# Fitting a nanobody to a MORN repeat protein

The target, a MORN repeat variant from Streptomyces, presents a surface of strands and loops where acidic side chains sit among arginines and hydrophobic groups. A binder has to displace water from this mixed surface while giving the polar groups it buries something in return.

Target sequence: MASVPRIDIDDPDVDMDGAQRLLYRGRLFTGEVAEYQSGHLISLDEYTDGVPNGLSREWYQDGSPRSEGVARHGQSVGEWKEWYPNGVLRSRQFFDSTPASLRDEDTWDEDGVPLTTWRRDGGGAPL

Starting nanobody sequence: QVQLQESGGGLVQPGGSLRLSCAASGFRLRLYVMSWVRQAPGEGREWVSGISPNGILTDYADSVKGRFTIARDNVKNTLYLLMDSLKSDDTAVYYCAKGRPGSLDLRVVRRLSWGQGTQVTVSS

Backbone model:
Amino acid sequence: MASVPRIDIDDPDVDMDGAQRLLYRGRLFTGEVAEYQSGHLISLDEYTDGVPNGLSREWYQDGSPRSEGVARHGQSVGEWKEWYPNGVLRSRQFFDSTPASLRDEDTWDEDGVPLTTWRRDGGGAPL
Amino acid sequence: QVQLQESGGGLVQPGGSLRLSCAASGFRLRLYVMSWVRQAPGEGREWVSGISPNGILTDYADSVKGRFTIARDNVKNTLYLLMDSLKSDDTAVYYCAKGRPGSLDLRVVRRLSWGQGTQVTVSS
Repeated sequence: MASVPRIDIDDPDVDMDGAQRLLYRGRLFTGEVAEYQSGHLISLDEYTDGVPNGLSREWYQDGSPRSEGVARHGQSVGEWKEWYPNGVLRSRQFFDSTPASLRDEDTWDEDGVPLTTWRRDGGGAPL
Repeated sequence: QVQLQESGGGLVQPGGSLRLSCAASGFRLRLYVMSWVRQAPGEGREWVSGISPNGILTDYADSVKGRFTIARDNVKNTLYLLMDSLKSDDTAVYYCAKGRPGSLDLRVVRRLSWGQGTQVTVSS
């Protein structure tokens, strides 16, 4: 596989159908959808037939990782991580599949000191 | 350049109403889930409400259900929060937040506004 299609979400040929699926030039898009800020890649998401499906990543403008996780059928699943610009883990979330719902969350401050923990044991709401 | 600019806050008596606005520039609002998040002094941020890109699906924190209404105008590139029956517990700075591209998760907490937010103060 030499390459996969990649489009810029701000491309004027990008649109959305009535079911909120992503279109490119009127067709459901399969490939990578990128978002840029001031010329820097800040987001990259894998899509299948106009729906997020696969790896989802974000970066700060300096190129350091901001977040990553996996989407399935347009929903967050499994473990999602977020980092501060200094590379310290900011949060770790765990999502159930179908429908996606937050099960666990841990957060830390910029020095790596724990701030919050949340667990959905009593049928509680996330965050 | 991405920018979210909140407005419409103010001082109001309990039971009063406000309409908050969030003007987006530098991106097309209609492609994103949008949320309102609030932060009271000395507290963490609290997700308030979220709305799908086409506006059909909405969700609310239990603390505001039945009192707040989220809305969007994709032509004007603007998000709204209509707040009724305000209580002192609603006092906070309110921010709008942009979801990641393609996500339909209505709970956008970590997507903070790019502006300073808008202060809502509910006091007698």

All structures and binding outcomes here are computed predictions, with no experimental measurements behind them. Residues are numbered sequentially along each chain, not by an antibody scheme.

In the starting model, the nanobody's CDR1 loop meets the target around Ile9 to Met16, CDR2 touches Gln20, and CDR3 forms salt bridges with Glu35 and Glu58. Each round mutates the best design so far and is compared with it. Only improvements are carried forward.

Round 1. We make one change in CDR3, Arg107→Tyr, and predicted binding stays about the same. The arginine donates a hydrogen bond to the backbone of target Pro126, whereas the tyrosine rests against target Leu102 in a shifted pose. One contact seems to substitute for the other, and the starting design stays.

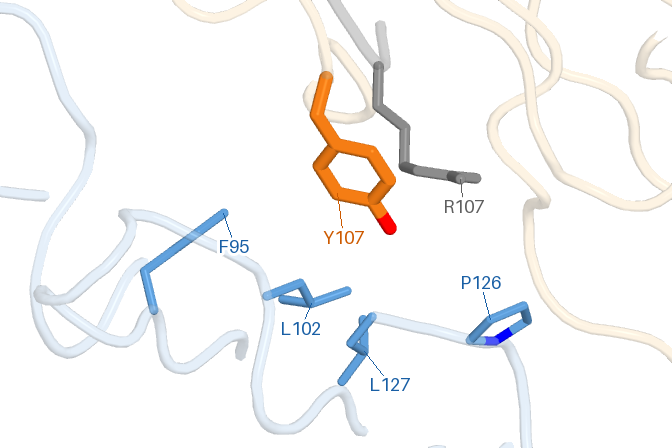
Arg107→Tyr near target Leu102 and Pro126, with the old side chain gray, the new one orange and target residues blue. Dashes in these pictures mark polar contacts in a single prediction; the discussion ignores those that don't recur across predictions.

Round 2. The binder with Arg28→Trp is predicted to underperform the starting design. This CDR1 arginine hydrogen-bonds to the backbone of target Ile9, Asp11 and Val14. Tryptophan has only one side-chain donor and probably cannot replace that network, though the variant yields no reliable pose to inspect.

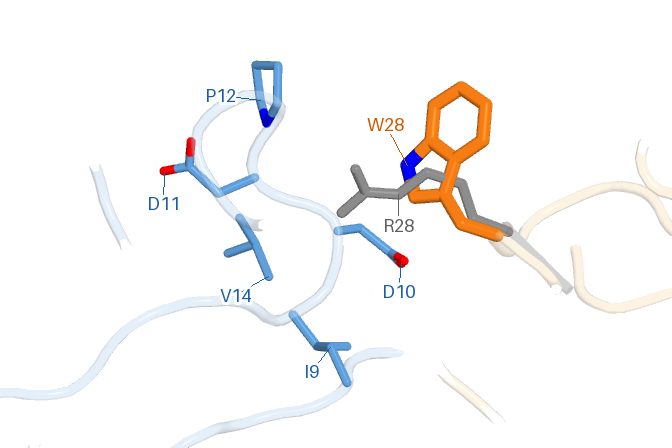
Arg28→Trp beside target Ile9, Asp11 and Val14.

Round 3. If we introduce Arg28→Tyr + Lys98→Arg, we can expect much looser binding. The pair alters both the CDR1 hydrogen-bond donor and the CDR3 lysine that forms a salt bridge with target Glu35. The modelled placement is too uncertain to show new contacts, and the loss cannot be divided between the mutations.

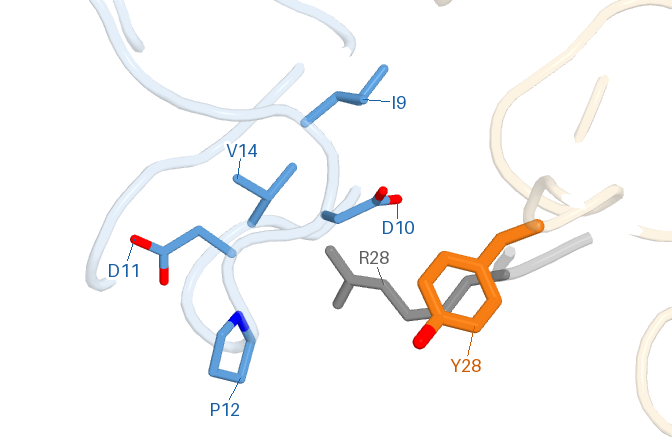
Arg28→Tyr beside target Ile9, Asp11 and Val14.

Round 4. Computed for Arg111→Thr in CDR3: much tighter binding. The arginine's salt bridge with target Glu58 disappears, and threonine only grazes target Arg66. However, binder Leu112 now packs against target Ile42 and Arg66, and binder Ser113 hydrogen-bonds to target Gln37. Removing a long, positive side chain near Arg66 may let this stretch settle closer. Thr111 is carried forward.

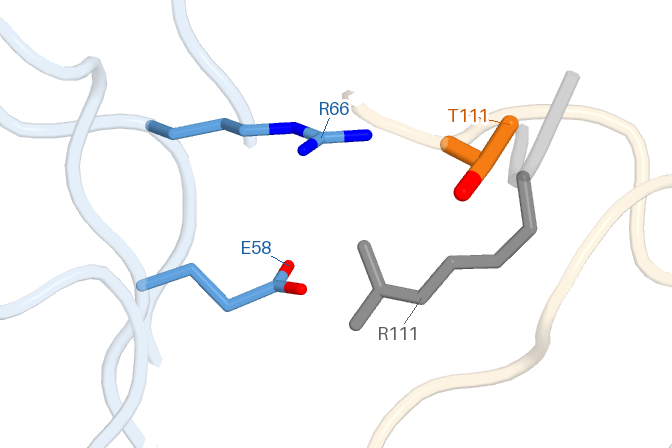
Arg111→Thr with target Glu58 and Arg66.

Round 5. After Gly102→Phe + Thr111→Gly, the binder is predicted to bind more tightly. In CDR3, Gly102 offers a backbone hydrogen bond to target Tyr47, while phenylalanine nestles among target Ile9, Val14, Met16, Arg21, Leu22, Tyr47 and Pro52. Gly111 turns a glancing contact with target Arg66 into a backbone hydrogen bond. Covering a largely hydrophobic pocket plausibly helps, but this round cannot separate the two mutations. Both are kept.

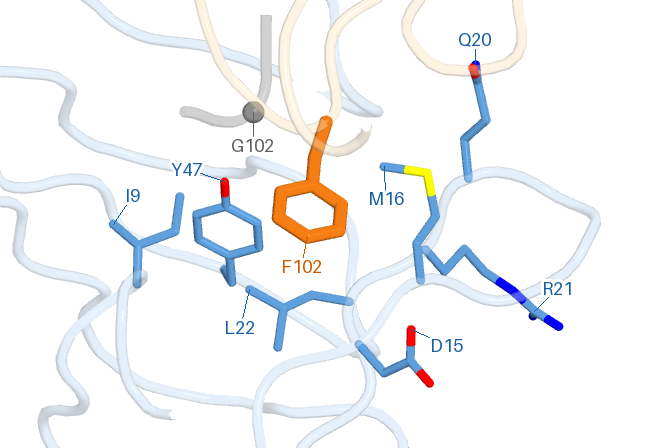
Gly102→Phe among target Ile9, Met16, Leu22 and Tyr47.

Round 6. The change is Phe102→Met, and the predicted outcome is a decline in binding. Methionine still reaches target Met16, Leu22, Tyr47 and Pro52 and adds Gln20, but lets go of Ile9, Val14 and Arg21. A slim, flexible chain apparently fills the pocket less well than a flat ring, so Phe102 stays.

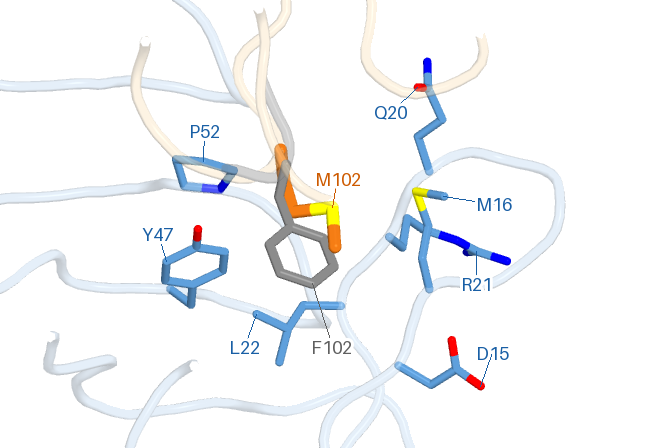
Phe102→Met among target Met16, Gln20, Leu22, Tyr47 and Pro52.

Round 7. The binder with Tyr32→Trp roughly matches the best design so far in predicted binding. This CDR1 tyrosine lies against target Ile9 and hydrogen-bonds to target Glu35. Tryptophan packs against both, so its larger ring may compensate for the missing bond. Tyr32 is retained.

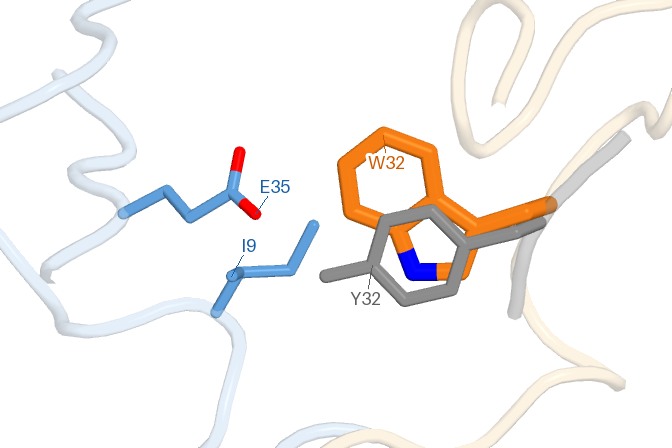
Tyr32→Trp with target Ile9 and Glu35.

Round 8. If we introduce Tyr32→Phe + Asp105→Gly, the model gives far looser binding. Phenylalanine keeps the contact with target Ile9 but has no hydroxyl for Glu35, and glycine gives up the CDR3 aspartate's hydrogen bond to target Ser76. The pose shifts too, and binder Arg100 trades target Ser76 and Trp80 for Asp45 and Glu58. Either mutation, or both, could be responsible.

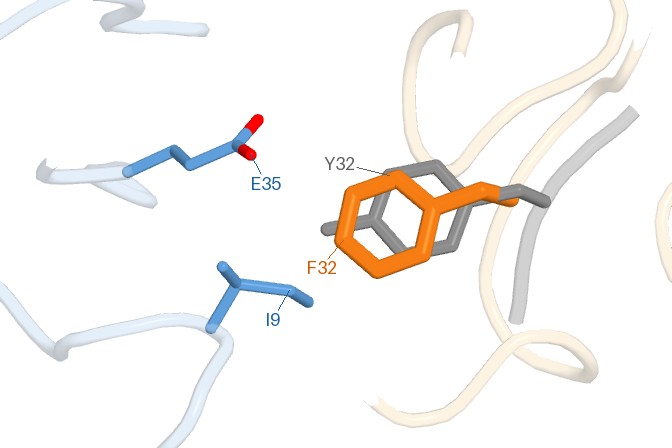
Tyr32→Phe with target Ile9 and Glu35.

Round 9. Computed for Gly26→Leu: essentially unaltered binding. This CDR1 glycine has no consistent partner, and leucine merely brushes target Asp10. The position seems too peripheral for added bulk to matter, and glycine stays.

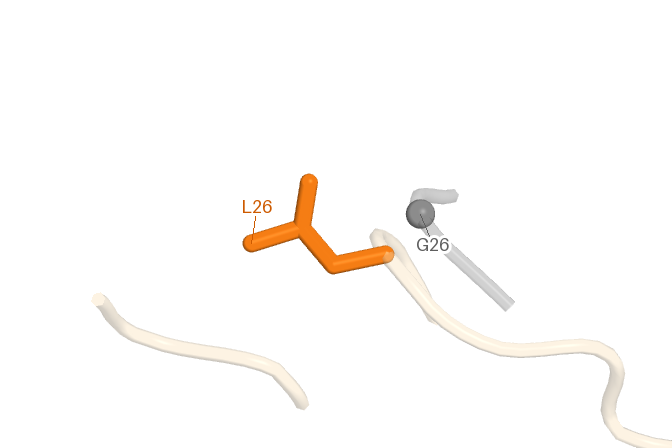
Gly26→Leu, with no target residue close enough to draw.

Round 10. After Phe102→Leu, the binder is expected to bind much more loosely. Of the ring's broad set of target contacts, only Met16 and Leu22 remain. Together with the methionine result, this suggests that the pocket needs size and shape as well as hydrophobicity.

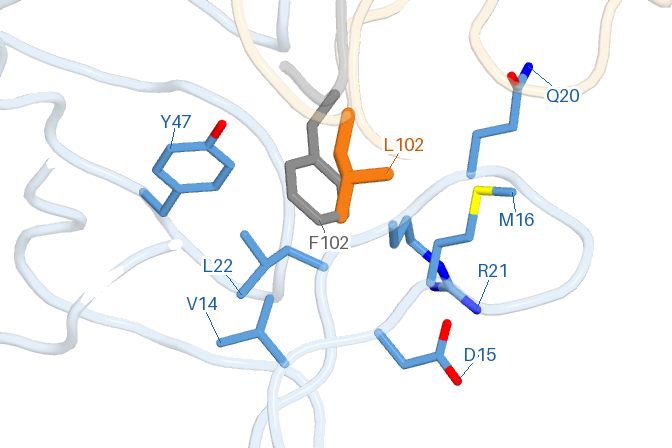
Phe102→Leu among target Val14, Met16, Leu22 and Tyr47.

Round 11. We change CDR3 with Arg110→Leu, and predicted binding declines. Arginine packs against target Glu58 and forms a salt bridge with it, while leucine lies against target Glu82. Binder Arg100 picks up a salt bridge to Glu58, but a nonpolar side chain at 110 still seems a poor match for these acidic neighbours.

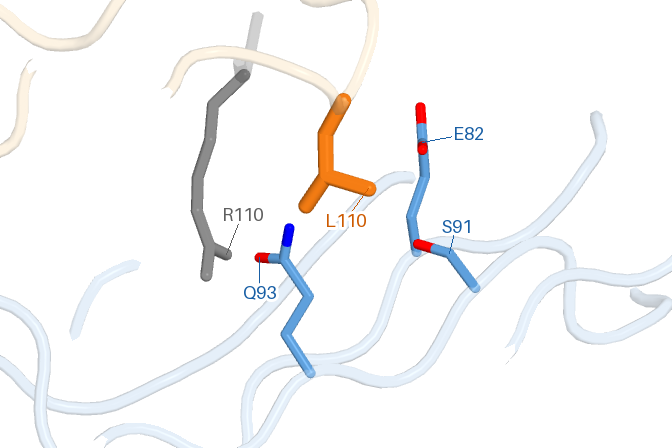
Arg110→Leu near target Glu82, Ser91 and Gln93, with the old binder laid onto the new pose.

Round 12. The binder with Tyr32→Val + Phe102→Tyr is predicted to fall far short of the best design so far. Valine loses hold of target Ile9 and Glu35. Tyr102 touches target Met16, Gln20, Leu22 and Tyr47, but misses phenylalanine's contacts with Ile9, Val14, Arg21 and Pro52. Its hydroxyl may sit awkwardly in the pocket, although neither mutation is tested alone.

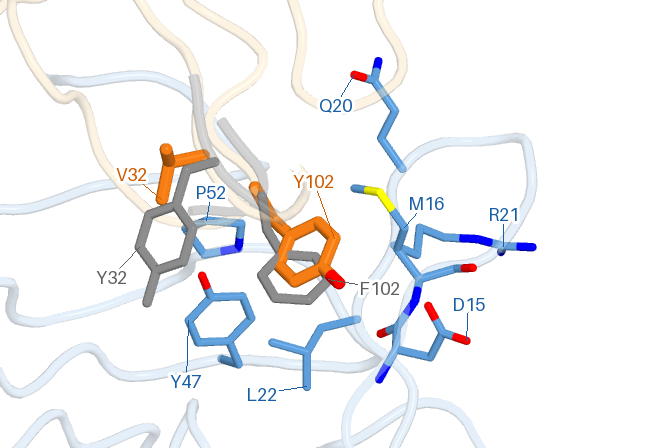
Phe102→Tyr + Tyr32→Val, with target Met16, Gln20, Leu22 and Tyr47.

Round 13. If we introduce Arg110→Lys, predicted binding holds about steady. Lysine still packs against target Glu58, and a hydrogen bond to target Ser43 takes the place of the salt bridge. Set beside leucine, this suggests that a long, positive side chain matters more than one particular pairing. Arg110 stays.

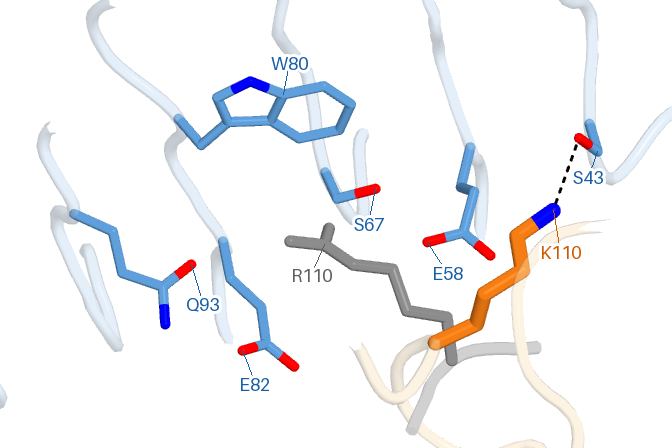
Arg110→Lys with target Ser43, Glu58, Trp80 and Glu82.

Round 14. Computed for Tyr32→Lys: much weaker binding. Lysine could in principle pair with target Glu35, but it lacks the ring that rests on target Ile9. No dependable pose emerges, so the contacts cannot confirm an explanation.

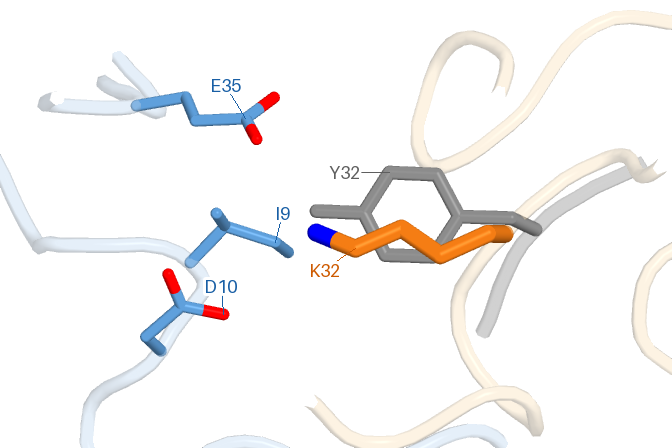
Tyr32→Lys near target Ile9, Asp10 and Glu35.

Round 15. After Arg30→Ser, the binder is expected to bind much as before. A CDR1 salt bridge with target Asp15 gives way to a faint touch on target Met16, and binder Arg28 loses its bond to target Asp11. The salt bridge may be worth little because water competes for both charges. Arg30 is retained.

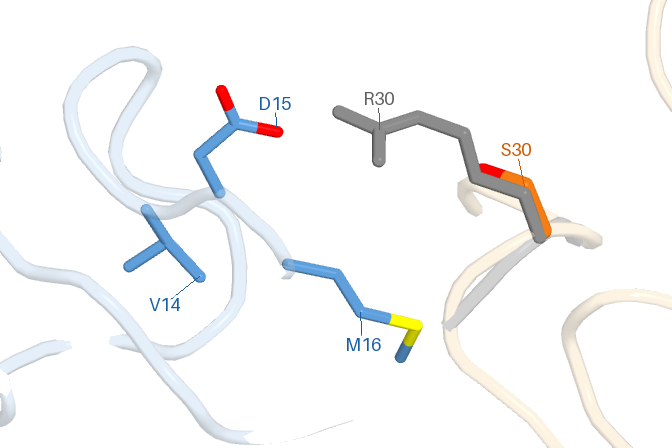
Arg30→Ser beside target Val14, Asp15 and Met16.

Round 16. The change is Leu29→Phe in CDR1, and the predicted outcome is improved binding. Neither residue makes lasting contact with the target. Elsewhere, binder Arg100 exchanges its bond to target Ser76 for salt bridges with Asp45 and Glu58, and binder Ser103 replaces Asn54 in hydrogen-bonding to target Gln20. The larger side chain may adjust the loops from within, but no direct contact explains the gain. Phe29 is carried forward.

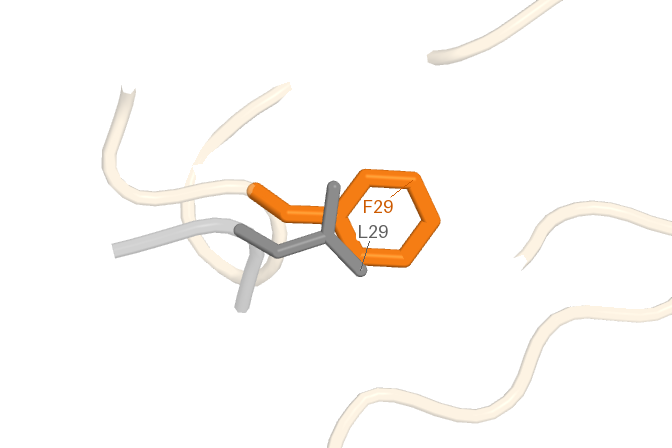
Leu29→Phe, with no target residue close enough to draw.

Round 17. The binder with Tyr32→Arg is predicted to underperform the best design so far by a wide margin. Arginine replaces tyrosine's packing and hydrogen bond at target Glu35 with a salt bridge. The pose shifts, however, and binder Pro53 and Ser103 lose contacts with target Gln20. As with lysine, a complementary charge appears to be no substitute for the ring.

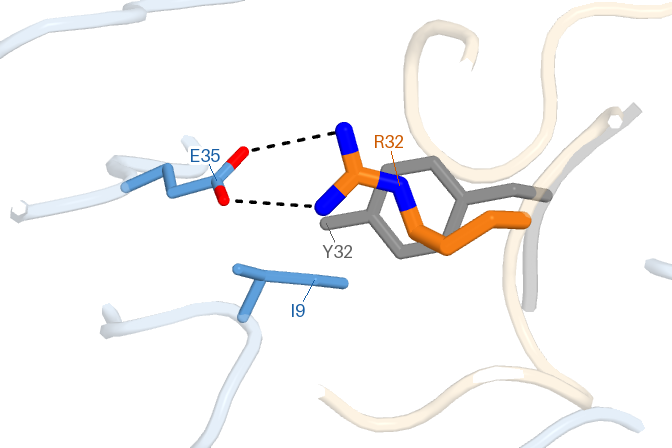
Tyr32→Arg with target Ile9 and Glu35.

The best design overall comes from round 16 and differs from the start by Leu29→Phe + Gly102→Phe + Arg111→Gly. It is predicted to bind far better than the starting nanobody, and its interface is modelled with confidence.

Final sequence: QVQLQESGGGLVQPGGSLRLSCAASGFRFRLYVMSWVRQAPGEGREWVSGISPNGILTDYADSVKGRFTIARDNVKNTLYLLMDSLKSDDTAVYYCAKGRPFSLDLRVVRGLSWGQGTQVTVSS

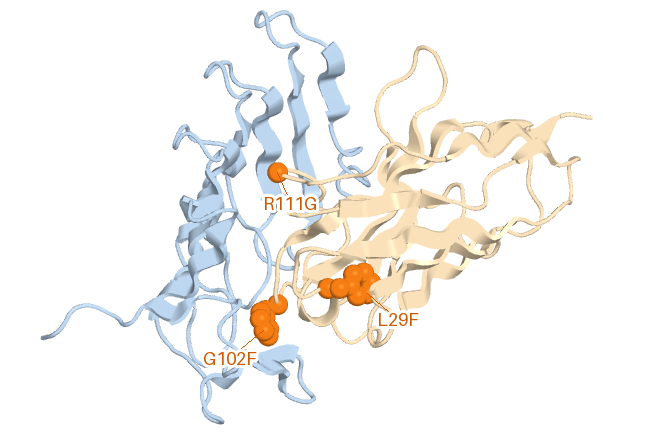
The final complex, with the target pale blue, the binder pale orange and the side chains that differ from the start as orange spheres.

So what does this target want? The predictions favor two aromatic anchors on the binder. Phenylalanine at 102 covers the pocket around target Met16, Leu22 and Tyr47, while tyrosine or tryptophan at 32 meets target Glu35. Behind the interface, they prefer phenylalanine to leucine at 29.

Around those anchors, they favor well-placed polar groups. Binder Arg28 bonds to the target backbone, Lys98 pairs with target Glu35, Arg100 pairs with target Asp45 and Glu58, and Asp105 bonds to target Ser76, though of these only Arg28 is tested alone. Position 110 suits arginine or lysine, and position 111, next to target Arg66, suits something small and uncharged.

The choices to avoid, by these predictions, are an aromatic residue at 28, a positive charge at 32, methionine or leucine at 102, leucine at 110 and arginine at 111. A salt bridge alone is a poor guide on this surface, where the fit of the side chain and its surrounding loop appears to count for more.